Nanobody substitutions against an EthD domain-containing protein

Target, an EthD domain-containing protein from Hypocreales: MATVMVLYPKTTGGLSFDMRYYVSNHMPLVVKIWGPLGLESWEVLSFDNNPDPRYYACSIFKFADTAQAEQSLAVPEASTLFEDVPNFTNITPTVILGKVTGSWSKA

Starting nanobody, numbered sequentially along the chain: QVQLVESGGGLAKPGGSLRLSCVATGTPSDSSIMGWYRQAPGKDRELVAEITRRGNTIYADSVKGRFTISRDDAKNAVYLQMSDLKSEDTAVYYCNIQFFYRAGYGMGTDDYWGQGTRVTVSS

Computed backbone of the complex, before any changes:
Amino acid sequence: MATVMVLYPKTTGGLSFDMRYYVSNHMPLVVKIWGPLGLESWEVLSFDNNPDPRYYACSIFKFADTAQAEQSLAVPEASTLFEDVPNFTNITPTVILGKVTGSWSKA
Amino acid sequence: QVQLVESGGGLAKPGGSLRLSCVATGTPSDSSIMGWYRQAPGKDRELVAEITRRGNTIYADSVKGRFTISRDDAKNAVYLQMSDLKSEDTAVYYCNIQFFYRAGYGMGTDDYWGQGTRVTVSS
């Protein structure tokens, strides 16, 4: 199990983030490209109600293993996802990949 | 090479109008944010307005309602319509284009700046 986190850091100056586009337009594009490569789920976090001084938003992508996550981040078709970013935000995202070394789920 | 050519600056009276234009050449992709920044004497450069590829806009509070940013992707151009000009708007205005690209697992941006065009608002 591996997790990709995409973080949108707050910057000085004006911030623009179109959350509706991100969830309704960008995420289906992510599923189209990464779904066949092992994407298992996505979640988008908004910090509007509980502001974080460092980040405006975050998305969490679950993959079966690190190899599938790395392949998904590296495929040429992923350029479409990165090139879509200026359609919804002026924030440059930070992308972090981690291997899951422990988990618990309530059935 | 990316080159940005600005025009439209000059002298205006309070309450007047100016239209700034910026045309880009040699752009590496369509994946861009376009904007205008300004720098008054003795001050830091500040954001005036930005526009995304889909047309979403951000304005500094000090210009909101008076300035309008627009873009024309066919001409690789960004415009700033300035209305109801005030002495506080006196500054050098810079065109900015940011391009988003892949960098390893993540992203980077390349920023390009015009030479600046002077706007002076005085009675």

All structures and binding outcomes here are computed predictions, not measurements.

Seemingly, the T109Y variant's predicted affinity is far lower than that of the starting design. The binder's Thr109, in CDR3, rests against target Thr92. The tyrosine candidate has no reliable pose, so crowding by the larger ring is only a guess.

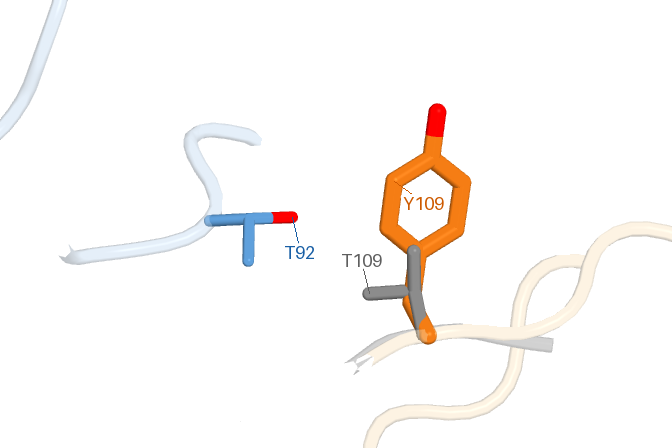
T109Y beside target Thr92, with the old side chain gray, the new one orange and target residues blue. Throughout, dashed lines are the polar contacts of just the one model drawn; only those that persist from model to model count as bonds in the text.

With R102K and T109P in CDR3, the modelled binder appears to underperform the starting design. Its Arg102 hydrogen-bonds to target Ser79 and the backbone of Leu73, Ala74 and Val75, and lies against Phe82. Lysine keeps the charge but cannot spread hydrogen bonds as widely, while proline constrains the backbone. The pose is uncertain, and either could be responsible.

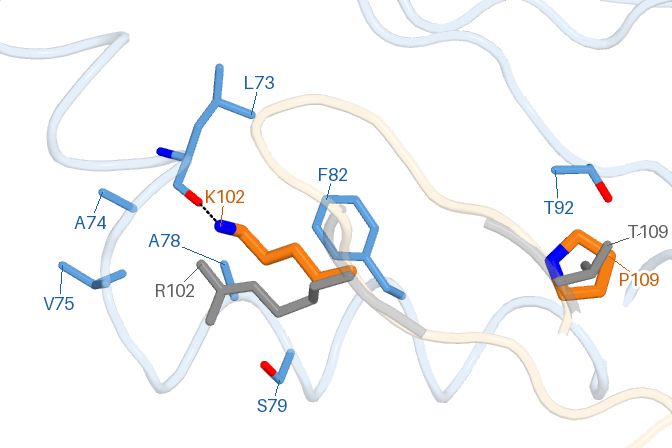
R102K and T109P with target Leu73, Ala74, Val75, Ser79, Phe82 and Thr92.

Comment on R53N and R54Y in CDR2 with M107L in CDR3: the set seems to hurt predicted binding. In the starting binder, Arg53 meets target Pro86 and Asn87, Arg54 forms a salt bridge with Asp18, and Met107 covers Phe82, Val85 and Pro93. Tyrosine cannot keep that salt bridge, but no dependable pose shows what else changes.

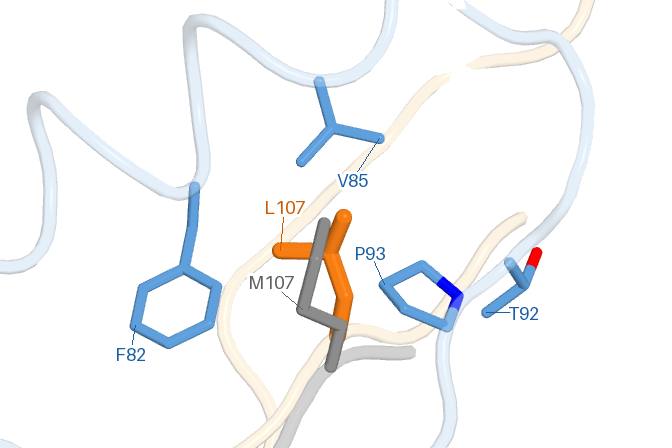
M107L with target Phe82, Val85, Thr92 and Pro93.

As far as predicted binding goes, S31M in CDR1 with F100Y and R102Y in CDR3 is strongly detrimental. The substitutions remove a hydroxyl near target Glu83, add one to the ring facing Val85 and Pro86, and replace the arginine that bonds to the target's backbone. With no trustworthy pose, the cause stays open.

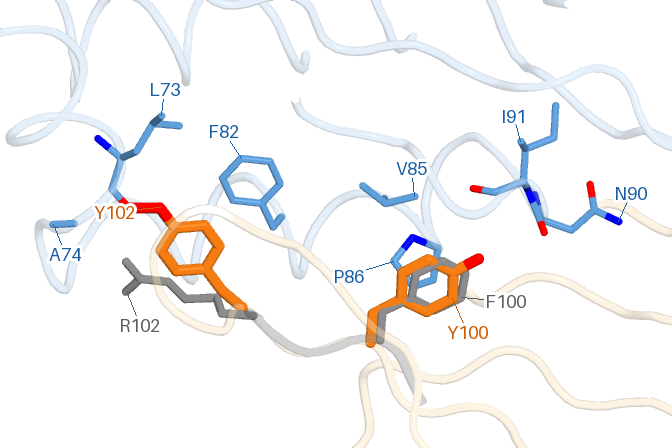
R102Y and F100Y with target Leu73, Ala74, Phe82, Val85 and Pro86.

When it comes to S31A and M107Q, predicted binding gets much better. The binder's Ala31 gives up serine's hydrogen bond to the backbone of target Glu83, and binder Arg53 takes it up. Gln107 still lies against target Phe82 and Pro93, trades Val85 for Thr92, and adds a hydrogen bond to the Phe82 backbone. An amide plausibly suits this partly polar patch, though neither substitution is tested alone. Both are carried forward.

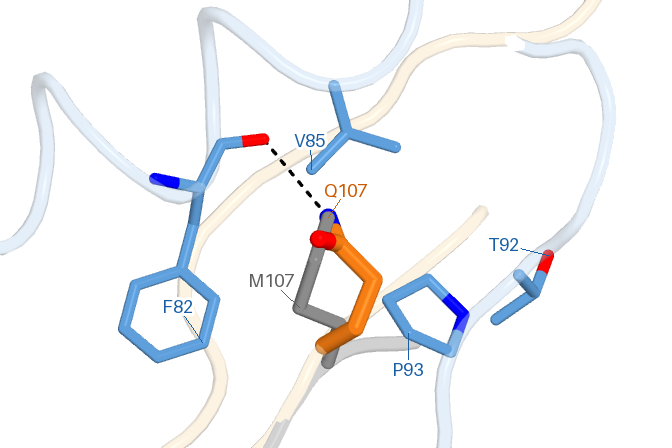
M107Q with target Phe82, Val85, Thr92 and Pro93.

The R53M variant loses much of the predicted affinity of the best design so far. The binder's Arg53 bonds to the backbone of target Glu83 and leans on Pro86. Methionine is long but cannot donate that hydrogen bond, which may matter, although its pose is unreliable.

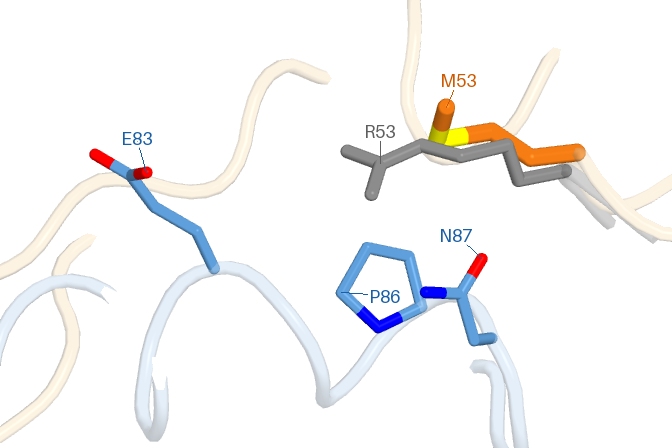
R53M laid onto the earlier design's pose, with target Glu83, Pro86 and Asn87.

With T52V in CDR2 and R102V and Y105N in CDR3, predicted affinity is seemingly far lower. The binder's Thr52 only grazes target Pro86, whereas Arg102 and Tyr105 cover the helical stretch from Glu70 to Phe82. The shorter CDR3 side chains probably cannot span it, but no firm pose confirms this.

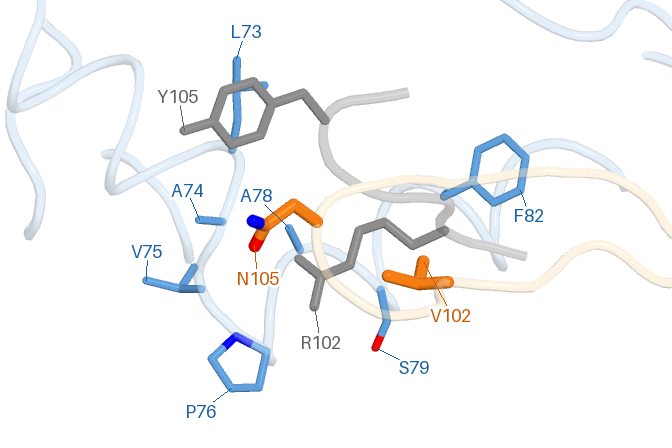
R102V and Y105N with target Leu73, Ala74, Val75, Ser79 and Phe82.

With Q98R in CDR3, the binder is predicted to outbind the best design so far. Its Gln98 makes no lasting target contact, while the longer arginine reaches the backbone of target Asn90 with a hydrogen bond. That reach may explain the gain, even though binder Arg53 and Arg102 each lose a backbone bond. Q98R is kept.

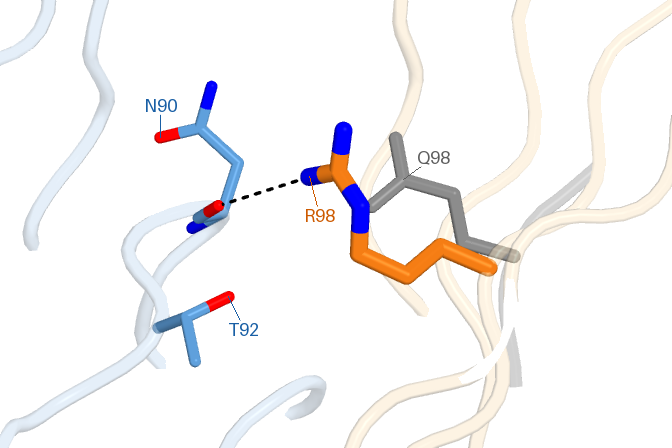
Q98R with target Asn90 and Thr92.

Comment on Y101L, R102P and G104L, all in CDR3: together they seem to hurt predicted binding badly. The binder's Leu101 remains peripheral and Leu104 gains contact with target Ala74, but Pro102 loses arginine's hydrogen bonds to Ala74 and Ser79. Binder Gln107 also loses its backbone bond, suggesting that the loop sits less well.

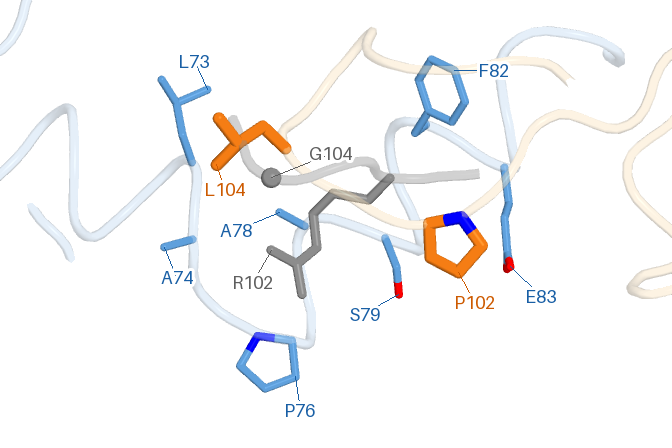
R102P and G104L with target Leu73, Ala74, Ala78, Ser79 and Phe82.

For predicted binding, R53G is strongly detrimental. The binder's Gly53 retains the backbone-to-backbone hydrogen bond with target Pro86, but loses arginine's packing against Pro86 and Asn87. In this setting, that lost surface or a looser CDR2 may be costly.

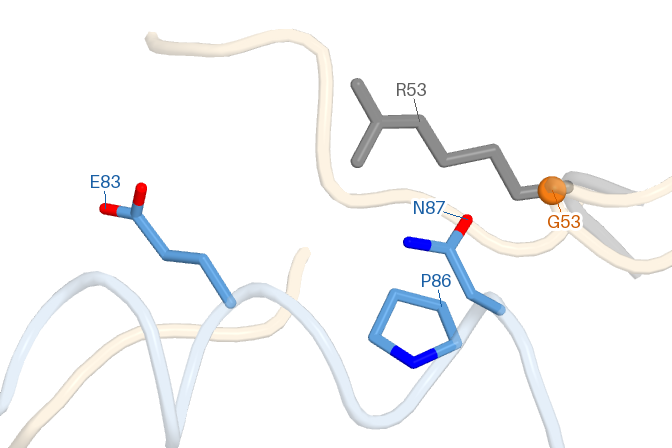
R53G with target Glu83, Pro86 and Asn87.

When R53G is paired with R102W, predicted binding gets much worse than in the best design so far. The binder's Trp102 lies against target Ser79 and Phe82 and bonds to the Leu73 backbone, but lacks arginine's bonds to Ala74 and Ser79. Since R53G alone fares poorly, tryptophan's share is unclear.

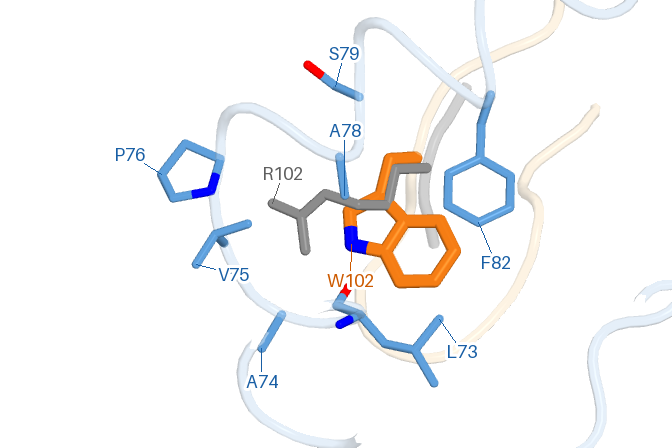
R102W with target Leu73, Ala74, Ser79 and Phe82.

The variant with I33V in CDR1, R53G in CDR2 and A103G in CDR3 suffers a large loss of predicted affinity. The binder's Val33 keeps isoleucine's contacts with target Pro86 and Asn90, and position 103 has no steady partner before or after. Gly53 again sheds its packing, and Gln107 loses its bond to target Phe82.

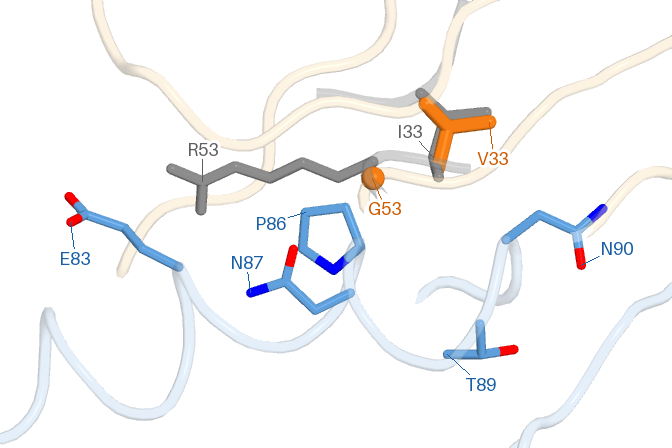
I33V and R53G with target Pro86, Asn87 and Asn90.

With I58A in CDR2 and R102W, predicted affinity is seemingly lower. The binder's Ala58 keeps target Gly14 and Leu15 but releases Ser16 and Asn90, while framework Leu47 gains target Gly14 and binder Thr52 gains Thr89. In CDR3, Trp102 again lacks arginine's bonds to target Ala74 and Ser79, which may outweigh those additions.

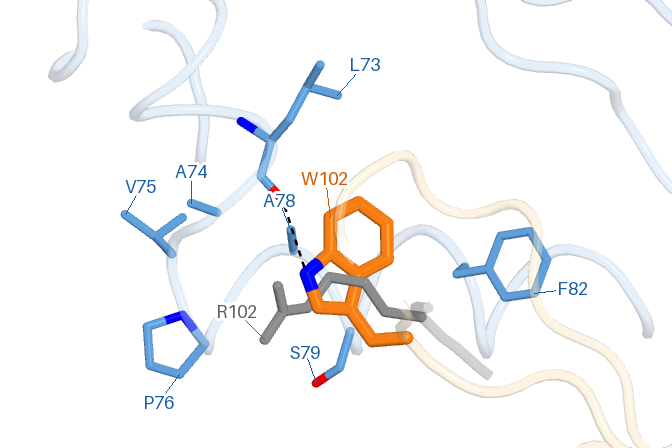
R102W with target Leu73, Ala74, Ala78, Ser79 and Phe82.

With I33V, R53G and I58A together, the modelled binder appears to outbind the best design so far. Its Val33 and Gly53 keep their links to target Pro86, and Arg102 regains its bond to the Leu73 backbone. As in the previous Ala58 candidate, binder Leu47 and Thr52 meet target Gly14 and Thr89. Because I33V and R53G fare badly alongside A103G, a smaller residue 58 may be what lets this face settle closer, though I58A is never tested alone. All three are carried forward.

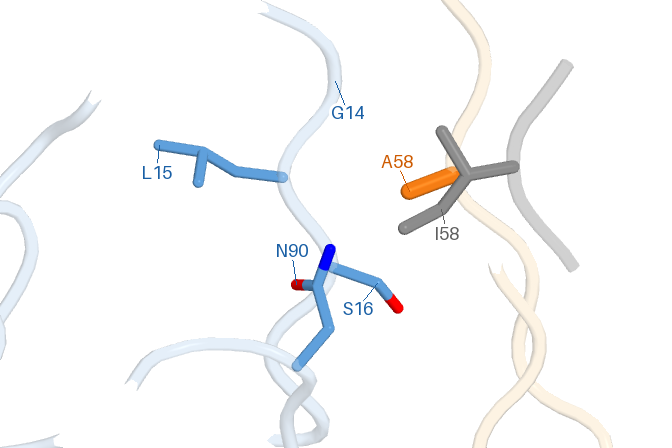
I58A with target Gly14, Leu15, Ser16 and Asn90.

Comment on G106Q in CDR3: it seems to hurt predicted binding greatly. The binder's Gly106 brushes target Phe82 and Val95, whereas glutamine finds no steady contact. Nearby Arg102 loses its bonds to target Ala74 and Ser79, so glycine may permit the loop shape that positions it.

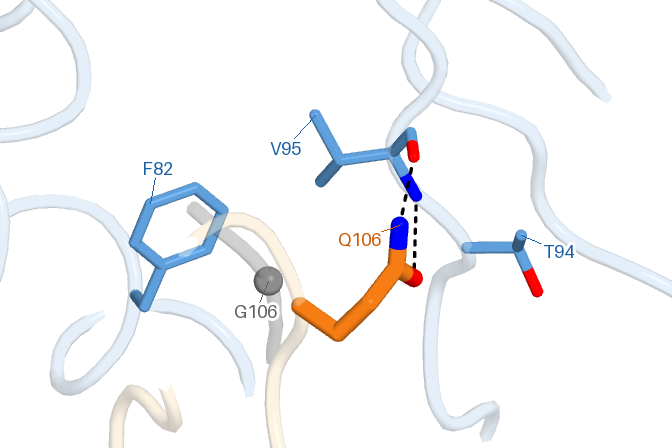
G106Q with target Phe82, Thr94 and Val95.

In terms of predicted binding, A58V with F100I and Y101F is detrimental. The binder's Val58 regains target Ser16, but Leu47 loses Gly14, consistent with a preference for less bulk here. Ile100 adds target Phe82 and Thr92 to its contacts, Phe101 stays marginal, and Arg102 loses its bond to Leu73. These mixed changes single out no cause.

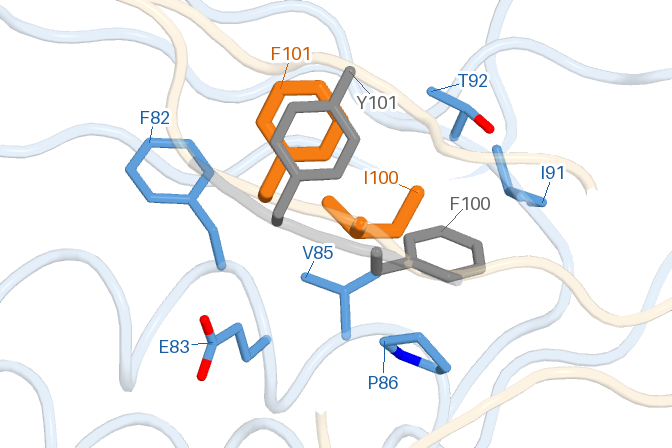
F100I and Y101F with target Phe82, Glu83, Val85, Pro86 and Thr92.

When it comes to R102W alone, predicted binding gets much worse. The binder's tryptophan packs broadly, even reaching target Val95, but keeps only the hydrogen bond to Leu73, losing those to Ala74 and Ser79. Binder Tyr105 also leaves target Glu70, and Gln107 leaves Phe82. Aromatic surface appears a poor replacement for arginine's multiple donors.

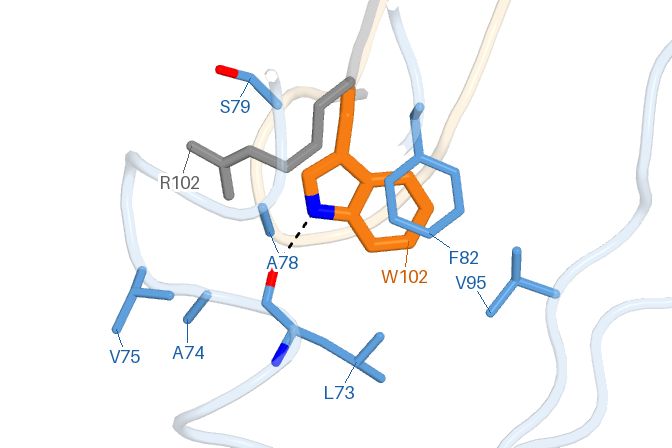
R102W with target Leu73, Ala74, Ser79, Phe82 and Val95.

The variant with S32R in CDR1, N56L in CDR2 and R102S loses considerable predicted affinity. The binder's Arg32, like serine, only skims target Pro86, and Leu56 gains packing against Asp18 and Phe88. Ser102 retains just a contact with target Ser79, making the lost arginine network the likeliest, though not isolated, cause.

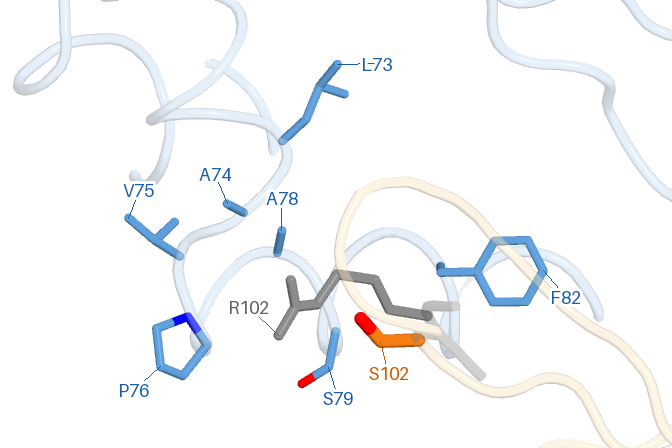
R102S with target Leu73, Ala74, Ser79 and Phe82.

With Y59H in CDR2 and Y105M in CDR3, predicted affinity is seemingly about the same. Binder position 59 hardly reaches target Gly14 with either side chain. Met105 keeps tyrosine's contacts with target Glu70 and Leu73, though not Ala74, suggesting that a ring is not essential. Neither substitution is kept.

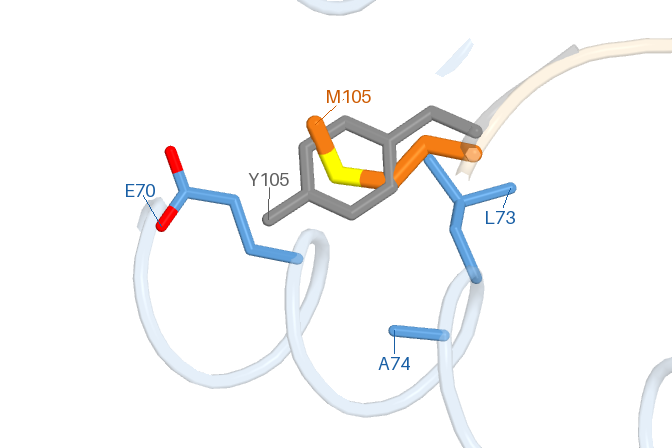
Y105M with target Glu70, Leu73 and Ala74.

The best design overall carries S31A, I33V, R53G, I58A, Q98R and M107Q. It is predicted to bind far better than the start, with a confidently modelled interface.

Final sequence: QVQLVESGGGLAKPGGSLRLSCVATGTPSDASVMGWYRQAPGKDRELVAEITGRGNTAYADSVKGRFTISRDDAKNAVYLQMSDLKSEDTAVYYCNIRFFYRAGYGQGTDDYWGQGTRVTVSS

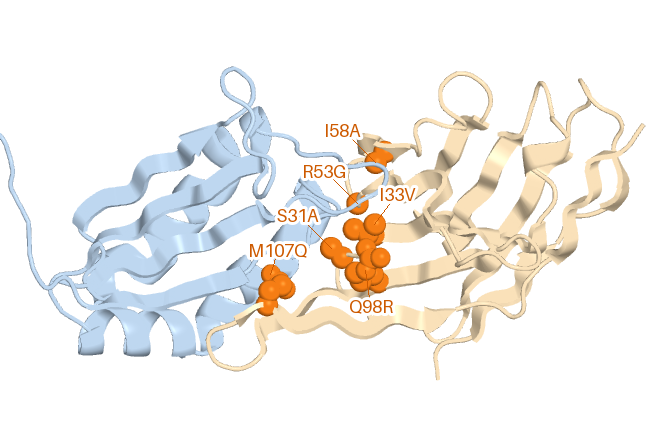
The final complex, with the target pale blue, the binder pale orange and side chains that differ from the start as orange spheres.

The predictions favor a CDR3 that combines hydrogen-bond donors with packing. Binder position 102 wants arginine, which bonds to target Ser79 and the Leu73 and Ala74 backbone while lying against Phe82; every candidate replacing it fares worse. Glutamine at 107 suits the target's Phe82 backbone, and arginine at 98 is favored, although its bond to Asn90 does not persist in the final model. Phe100 covers target Val85 and Pro86, while position 105 accepts tyrosine or methionine against Glu70 and Leu73.

Across CDR1 and CDR2, the predictions favor the compact combination of Val33, Gly53 and Ala58. It preserves the backbone bond to target Pro86 and the bond from binder Glu50 to Asn90, keeps binder Arg54 against Tyr21 and Asn87, and brings framework Leu47 onto the Gly13 and Gly14 loop. They argue against removing Arg53 without the accompanying substitutions, replacing Gly106 with glutamine or Thr109 with tyrosine, and trading the hydrogen bonds of Arg102 for hydrophobic bulk.